Interviewer: The target is an FCP1 homology domain-containing protein from candidate division MSBL1, possibly just one domain of it: MEKSKMAEEGKTESSPSLGDEKFEKNLKVGLDVDGVLCEREVTRTPEECVGVERSRVPVPSHEHEIYIVSSRTKDMGEETRVWLAENGVEYEKLILLEEDSFEGLSEGEIEEKQASFKASAVSELDLDVYVEDQPNVRDHLREHCPDCIVLSPSEAQKAWRFSGYEAD

The starting design is a 76-residue minibinder: QSLAEQKNELEIQVMMLEKMVRKLSKQKGRSEEFTERVVSRAKSILKEAKRKGLFLEGSAQIYQLKDDFLAVVNGQ

In silico complex, binder last:
């Protein structure tokens, strides 16, 4: 449903933004793909994106604005978008690493680029919450983005278990 | 171990609730004093529940509590 629906009247204080606040998403939530939305923890090629199992981490898109922030390189973009659509993931934007591919990079170089990229994305998007499976990346984000709540996948499952997935 | 897990979950819920309250309060033009009072009350209630051993894991109570505080900020 469109977020532009009029807010319900009933408060005693006037609002400068009449007509939109009842249906606005609450927080900006960033979700990693690998190790968070899907069971595959490390993805290096387009072929590795295909047929990957969806994890149990909820996507609270009905309550929050969802941004997919993935350290996958641009050559995996199409497969990633297809996979997200196939799994019913709704989101505002998909952000990928600016590199064309991981070819020629050492593991250390990849890890540094991924952590730096994610910190930049969190800051530029002004994310309130970010879910990340790698402990070293979570530590880096907590140092550089102190206003963002950084969660592990298991913490995210606890945080959003009432978002409709558990309803009888 | 389950107490540590429940504590961690409660901390996450309080952190998220605080952010939601602050964002909605700004949107609604609430004063800083009103906003801090709502945040403080919400934190106190959740902290007291933890101290008394009232476990909210798997309970709709924490969801309802969040909705109640957001409704207060929204003017309901």
């Amino acid at each position: 449903m469109e977020k532009s629906k009029m807010a319900e009247e009933g408060k005693t204080e006037s609002s400068p933004s009449l007509g939109d606040e009842k249906f606005e998403k609450n927080l900006k939530v960033g979700l990693d793909v690998d190790g968070v939305l899907c069971e595959r923890e490390v993805t290096r090629t387009p072929e590795e994106c295909v047929g990957v199992e969806r994890s149990r981490v909820p996507v609270p898109s009905h309550e929050h604005e969802i941004y997919i922030v993935s350290s996958r390189t641009k050559d995996m973009g199409e497969e990633t978008r297809v996979w997200l659509a196939e799994n019913g993931v709704e989101y505002e934007k998909l952000i990928l690493l600016e590199e064309d591919s991981f070819e020629g990079l050492s593991e250390g170089e990849i890890e540094e680029k991924q952590a730096s990229f994610k910190a930049s994305a969190v800051s530029e998007l002004d994310l309130d919450v970010y879910v990340e499976d790698q402990p070293n990346v979570r530590d880096h984000l907590r140092e550089h983005c102190p206003d963002c709540i950084v969660l592990s996948p298991s913490e995210a499952q606890k945080a959003w278990r009432f978002s409709g997935y558990e309803a009888d | 171990q389950s107490l540590a897990e429940q504590k961690n979950e409660l901390e996450i819920q309080v952190m998220m609730l605080e952010k939601m309250v602050r964002k909605l309060s700004k949107q609604k033009g609430r004063s800083e004093e009103f906003t801090e009072r709502v945040v403080s009350r919400a934190k106190s209630i959740l902290k007291e529940a933890k101290r008394k051993g009232l476990f909210l894991e798997g309970s709709a109570q924490i969801y309802q509590l969040k909705d109640d505080f957001l409704a207060v900020v929204n003017g309901q």

Where do they meet?

Designer: The binder's first helix lies across target Leu27, Ile149, Leu151 and Trp160, with charged target residues Asp128, Glu155, Lys158 and Arg161 around them. Its third helix reaches target Arg161 and Phe162. All structures and binding effects here are a model's predictions, and none has been measured.

Interviewer: Each trial alters the best binder so far, the template. Is p.Glu9Thr, in the first helix, predicted to bind more tightly?

Designer: No, predicted binding is essentially unchanged. Binder Glu9 rests against target Lys158 and forms a salt bridge with Arg161. Threonine keeps only the Lys158 contact as the pose shifts, so the bridge seems dispensable. The template stays.

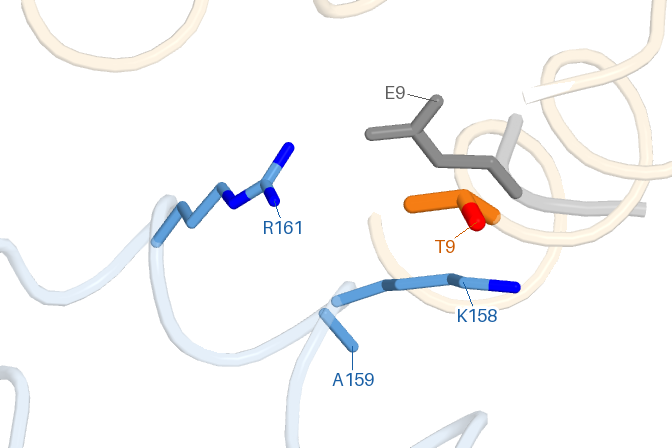
The p.Glu9Thr site near target Lys158 and Arg161, with the old side chain gray, the new one orange and target residues blue. Throughout, dashed lines are the polar contacts of just the one model drawn; some don't hold up in repeat predictions, and the text doesn't count them.

Interviewer: Would p.Tyr63Arg, in the third helix, make the binder better?

Designer: Probably not; it looks unchanged. The tyrosine lies against target Phe162, whereas arginine hydrogen-bonds to that residue's backbone. The binder shifts and its Lys19 reaches target Leu27. It appears an even trade, and is not kept.

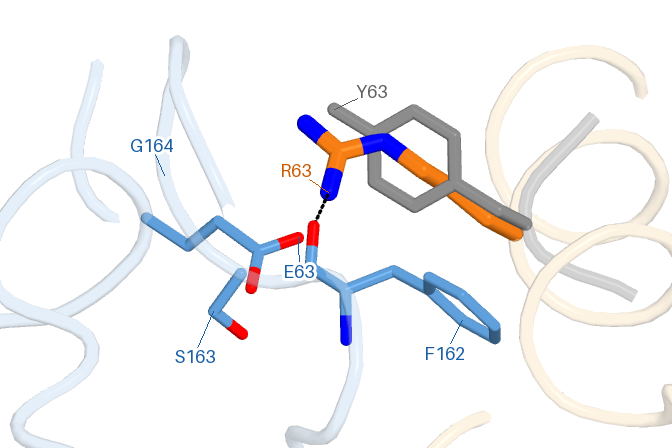
The p.Tyr63Arg site with target Glu63, Phe162 and Ser163.

Interviewer: Is binding preserved, improved or reduced following p.Gln13Asp, in the first helix?

Designer: Preserved, by prediction. Glutamine hydrogen-bonds to the backbone of target Ala159; the shorter aspartate only grazes Phe162. In the shifted pose, binder Met16 gains target Val129 and Ile149, and binder Leu17 gains Phe162, perhaps compensating. Gln13 stays.

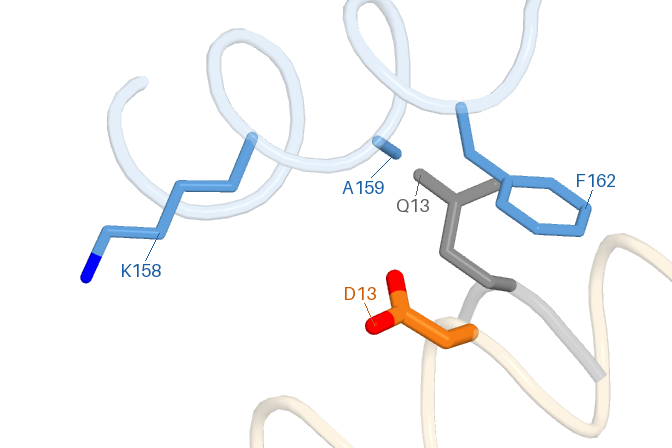
The p.Gln13Asp site with target Lys158, Ala159 and Phe162.

Interviewer: Is p.Glu57Ile, in the third helix, predicted to strengthen or weaken binding?

Designer: Neither; predicted binding stays about the same, so the template stands. The glutamate's salt bridge to target Arg161 disappears, the pose shifts, and isoleucine finds no stable partner. Again, a bridge to Arg161 seems to count for little.

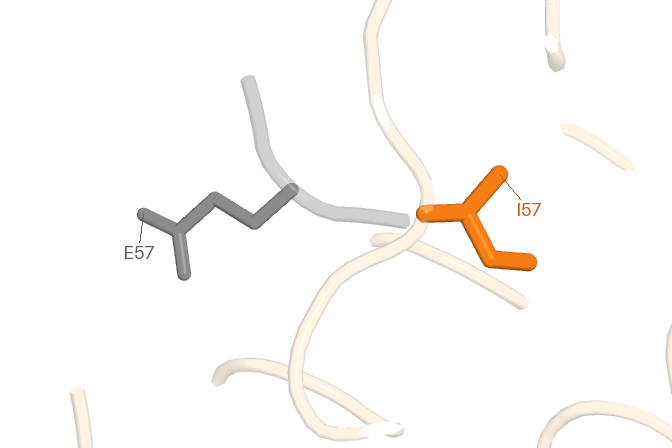
The p.Glu57Ile site, with the old binder laid onto the new pose and no target residue close enough to draw.

Interviewer: In which direction do p.Gln1Met and p.Glu9Thr together push binding?

Designer: Upward, in the model, and this becomes the template. Binder Gln1 has no lasting target contact, but in a different pose Met1 joins Thr9 against target Lys158, whose long hydrocarbon stem suits methionine. The Arg161 bridge from position 9 goes. Since p.Glu9Thr alone is neutral, I infer that Met1 helps, though it may need Thr9.

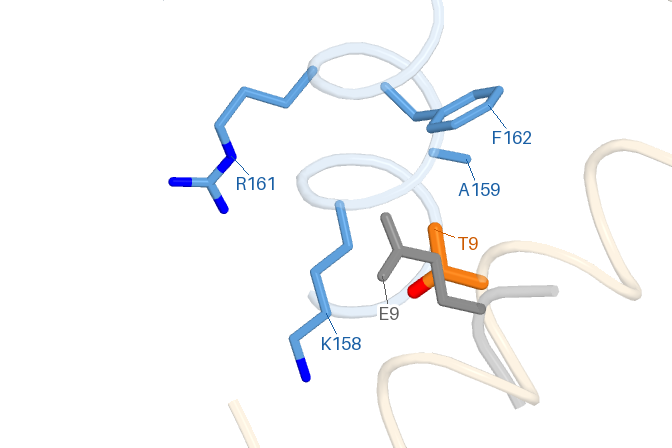
The p.Glu9Thr site in the double variant, with target Lys158, Ala159 and Arg161.

Interviewer: Does p.Ser59Met, in the third helix, give tighter binding than this template?

Designer: Yes, it is predicted to, and it carries forward. Neither side chain has a steady hold on the target, although binder Met16 gains target Val129. Methionine favors helices more than serine does and might steady the fold, but direct contacts don't explain the gain.

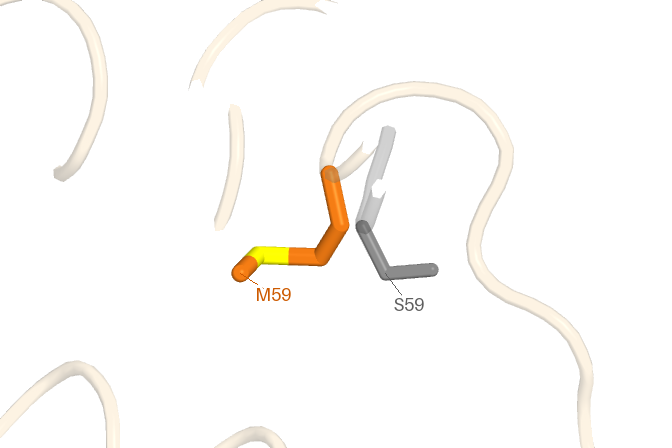
The p.Ser59Met site, with no target residue close enough to draw.

Interviewer: Would p.Glu33Met with p.Ser44Thr, both in the second helix, improve the binder?

Designer: Probably not; it looks unchanged, and neither is kept. Position 33 loses its faint contact with target Lys22 and Phe23. Threonine, with its extra methyl, settles against target Phe162, which serine only brushes, while binder Met16 loses target Val129. These small changes may cancel.

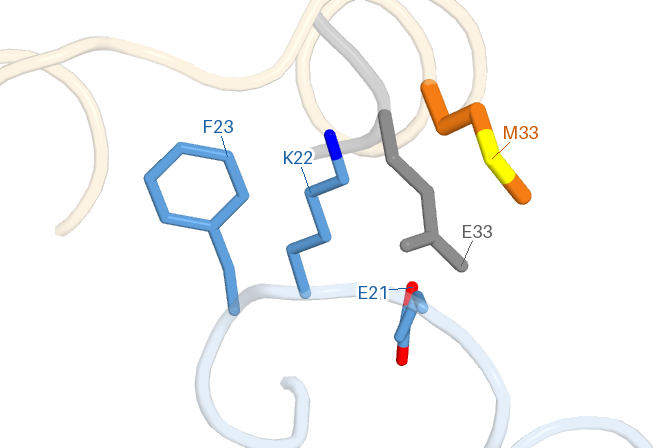
The p.Glu33Met site with target Glu21, Lys22 and Phe23.

Interviewer: Does p.Lys23Glu, in the first helix, preserve, improve or reduce binding?

Designer: It greatly reduces predicted binding, so the lysine stays. In the template, binder Lys23 hydrogen-bonds to the backbone of target Lys25 and Asn26. With glutamate, the model cannot place the binder reliably, so any explanation is tentative. Glutamate cannot donate those bonds, and acidic target residues such as Asp128 may repel it.

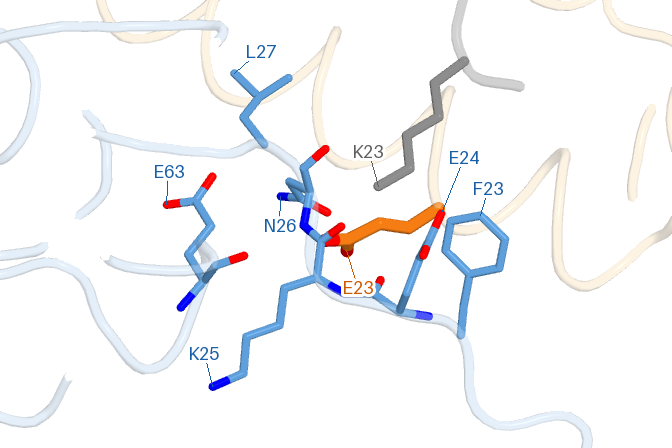
The p.Lys23Glu variant laid onto the earlier design's pose, with target Glu24, Lys25, Asn26 and Glu63.

Interviewer: Should p.Met16Ile, midway along the first helix, strengthen or weaken binding?

Designer: It is predicted to weaken it, and is dropped. Methionine nestles against target Leu27, Val129 and Trp160, while isoleucine only skims that patch. The pose shifts, and despite some new contacts, binder Glu5 loses its salt bridge to target Lys158, and binder Asn8 its hydrogen bond to Glu155. Branching right beside the backbone may fit poorly here.

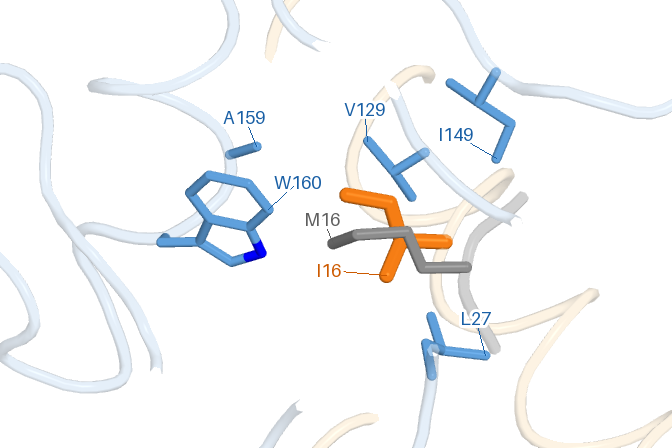
The p.Met16Ile site with target Leu27, Val129, Ile149 and Trp160.

Interviewer: Which way does p.Arg37Phe, in the second helix, move binding?

Designer: Downward, by prediction, so Arg37 stays. It hydrogen-bonds to target Asn26 and the backbone of Glu24. Phenylalanine leans on target Asn26 and Glu63 but cannot make such bonds, which probably matters on this polar edge. The binder also shifts, losing its links to target Glu155 and Lys158 from Asn8 and Glu5.

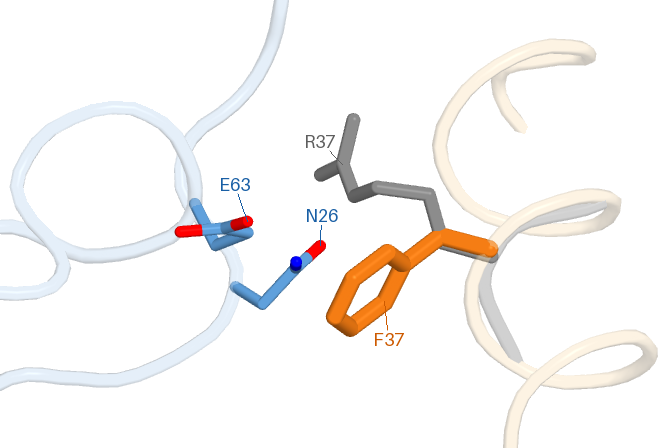
The p.Arg37Phe site with target Asn26 and Glu63, the old binder laid onto the new pose.

Interviewer: Does p.Arg41Lys, one turn further along, bind more tightly than the template?

Designer: No; predicted binding is weaker, and it is set aside. Both residues form a salt bridge with target Glu63, so charge alone doesn't explain it. Binder Lys23 trades a backbone bond to target Lys25 for contacts with Leu27 and Asp128, and binder Leu10 and Gln13 lose target Phe162. Arginine's reach may seat the binder better.

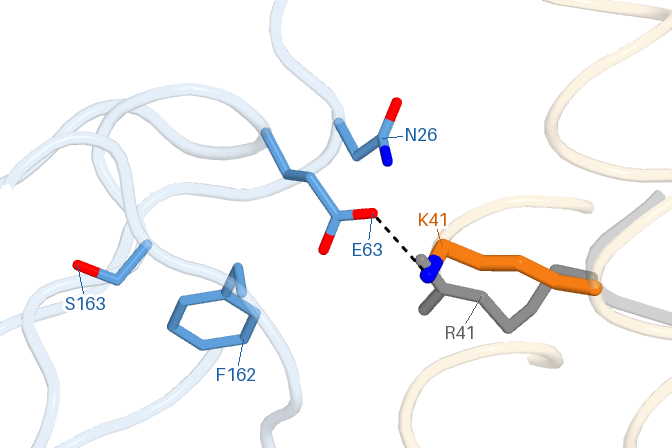
The p.Arg41Lys site with target Asn26, Glu63 and Phe162.

Interviewer: Would p.Gln13Met make the binder better?

Designer: Probably, yes, and it becomes the template. Glutamine bonds to the backbone of target Ala159 and touches Phe162; methionine merely brushes Ala159. As the pose shifts, some contacts go, but binder Lys19 gains target Leu27, binder Leu24 reaches Asn26, and binder Lys23 forms a salt bridge with Asp128. The benefit may lie in this reseating, since Met13 itself contacts so little.

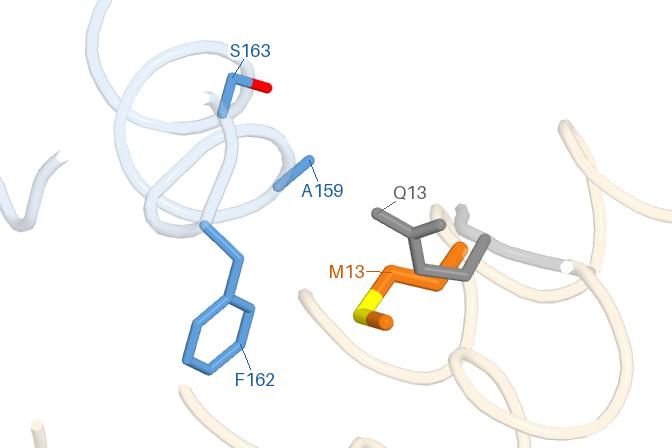
The p.Gln13Met site with target Ala159, Phe162 and Ser163.

Interviewer: Is binding preserved, improved or reduced by p.Glu5Leu with p.Lys19Leu, both in the first helix?

Designer: Sharply reduced, in the model, so both are discarded. Position 5 only grazes target Lys158 either way. Binder Lys19 lies along target Leu27, Ile149 and Asp128 and hydrogen-bonds to the Asp147 backbone; leucine keeps just the hydrophobic partners. The pose shifts, and binder Met1 and Met20 lose their contacts. I suspect the missing amine, but neither substitution is tested alone.

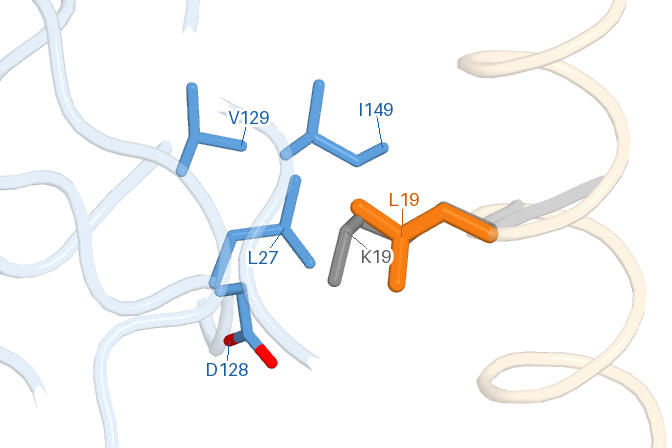
The p.Lys19Leu site with target Leu27, Asp128 and Ile149, the old binder laid onto the new pose.

Interviewer: Is p.Asn8His, in the first helix, expected to strengthen or weaken binding?

Designer: Neither; predicted binding holds about level, and Asn8 stays. Both residues hydrogen-bond to target Glu155. The histidine ring adds some packing there, while binder Met15 loses target Ile149. Either hydrogen-bond donor seems adequate.

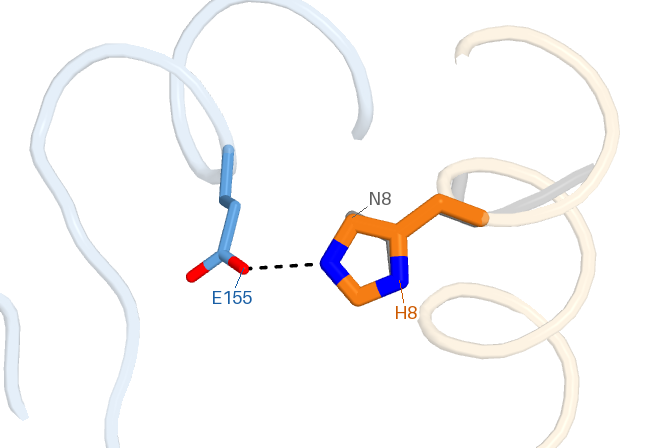
The p.Asn8His site with target Glu155.

Interviewer: Where do p.Ile12Thr and p.Lys23Leu together push binding?

Designer: Steeply downward, by prediction, so the template stands. Binder Ile12 covers target Leu151 and Glu155, while the smaller, more polar threonine keeps only Leu151. Leucine at 23 touches target Asn26 but cannot form the Asp128 salt bridge. The binder shifts, gaining contacts with target Phe162 and losing others with Val129 and Asn26. Either substitution could be responsible, although losing Lys23 also hurts with p.Lys23Glu.

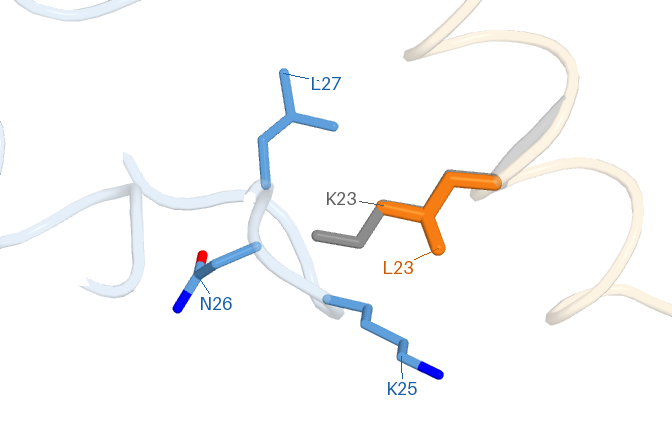
The p.Lys23Leu site with target Lys25, Asn26 and Leu27, the old binder laid onto the new pose.

Interviewer: Does p.Met16Leu with p.Gln27Asn, also in the first helix, bind more tightly?

Designer: No, predicted binding is essentially unchanged, and neither is adopted. Methionine contacts target Val129, Ile149 and Trp160, whereas leucine retains only Ile149. Binder position 27 stays clear of the target either way. Leucine seems tolerated where isoleucine is not, which fits the idea about branching, though the template differs and a second substitution is present.

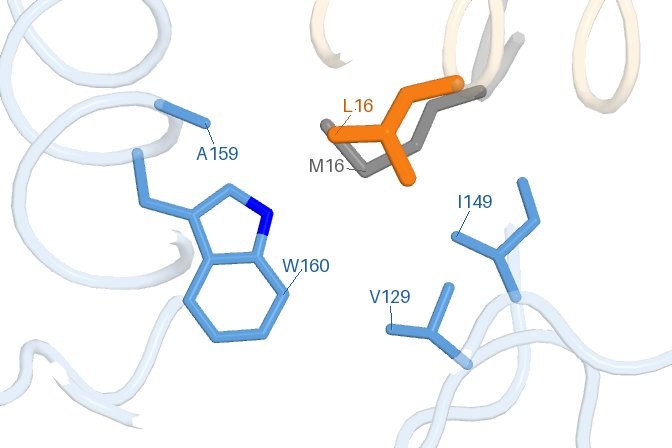
The p.Met16Leu site with target Val129, Ile149 and Trp160.

Interviewer: Which design comes out best overall?

Designer: The one carrying p.Gln1Met, p.Glu9Thr, p.Gln13Met and p.Ser59Met. It is predicted to bind far better than the start, with a confidently modelled interface. Its sequence is: MSLAEQKNTLEIMVMMLEKMVRKLSKQKGRSEEFTERVVSRAKSILKEAKRKGLFLEGMAQIYQLKDDFLAVVNGQ

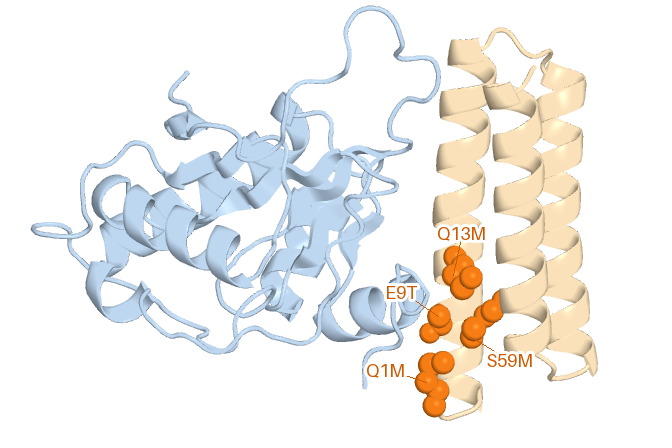
The final complex, with the target pale blue, the binder pale orange and side chains that differ from the start as orange spheres.

Interviewer: What does this target want from a binder?

Designer: The predictions favor a first helix with a hydrophobic face: Ile12, Met15, Met16 and Met20 covering target Leu151, Ile149, Val129, Trp160 and Leu27. At one end, they favor Met1 and Thr9 against target Lys158, with a hydrogen-bond donor at binder position 8 for Glu155. At the other, they favor Lys19 and Lys23 by target Asp128, with Leu24 against Asn26.

They also favor methionine at binder positions 13 and 59, apparently for indirect reasons, and arginine at 37 and 41, although those arginines make no steady target contact in the final pose. Salt bridges to target Arg161 look optional.

The predictions argue most strongly against an acid at binder position 23, and also against isoleucine at 16, phenylalanine at 37 and lysine at 41. Replacing Lys19 or Lys23 with leucine looks risky too, though that evidence comes only from paired substitutions.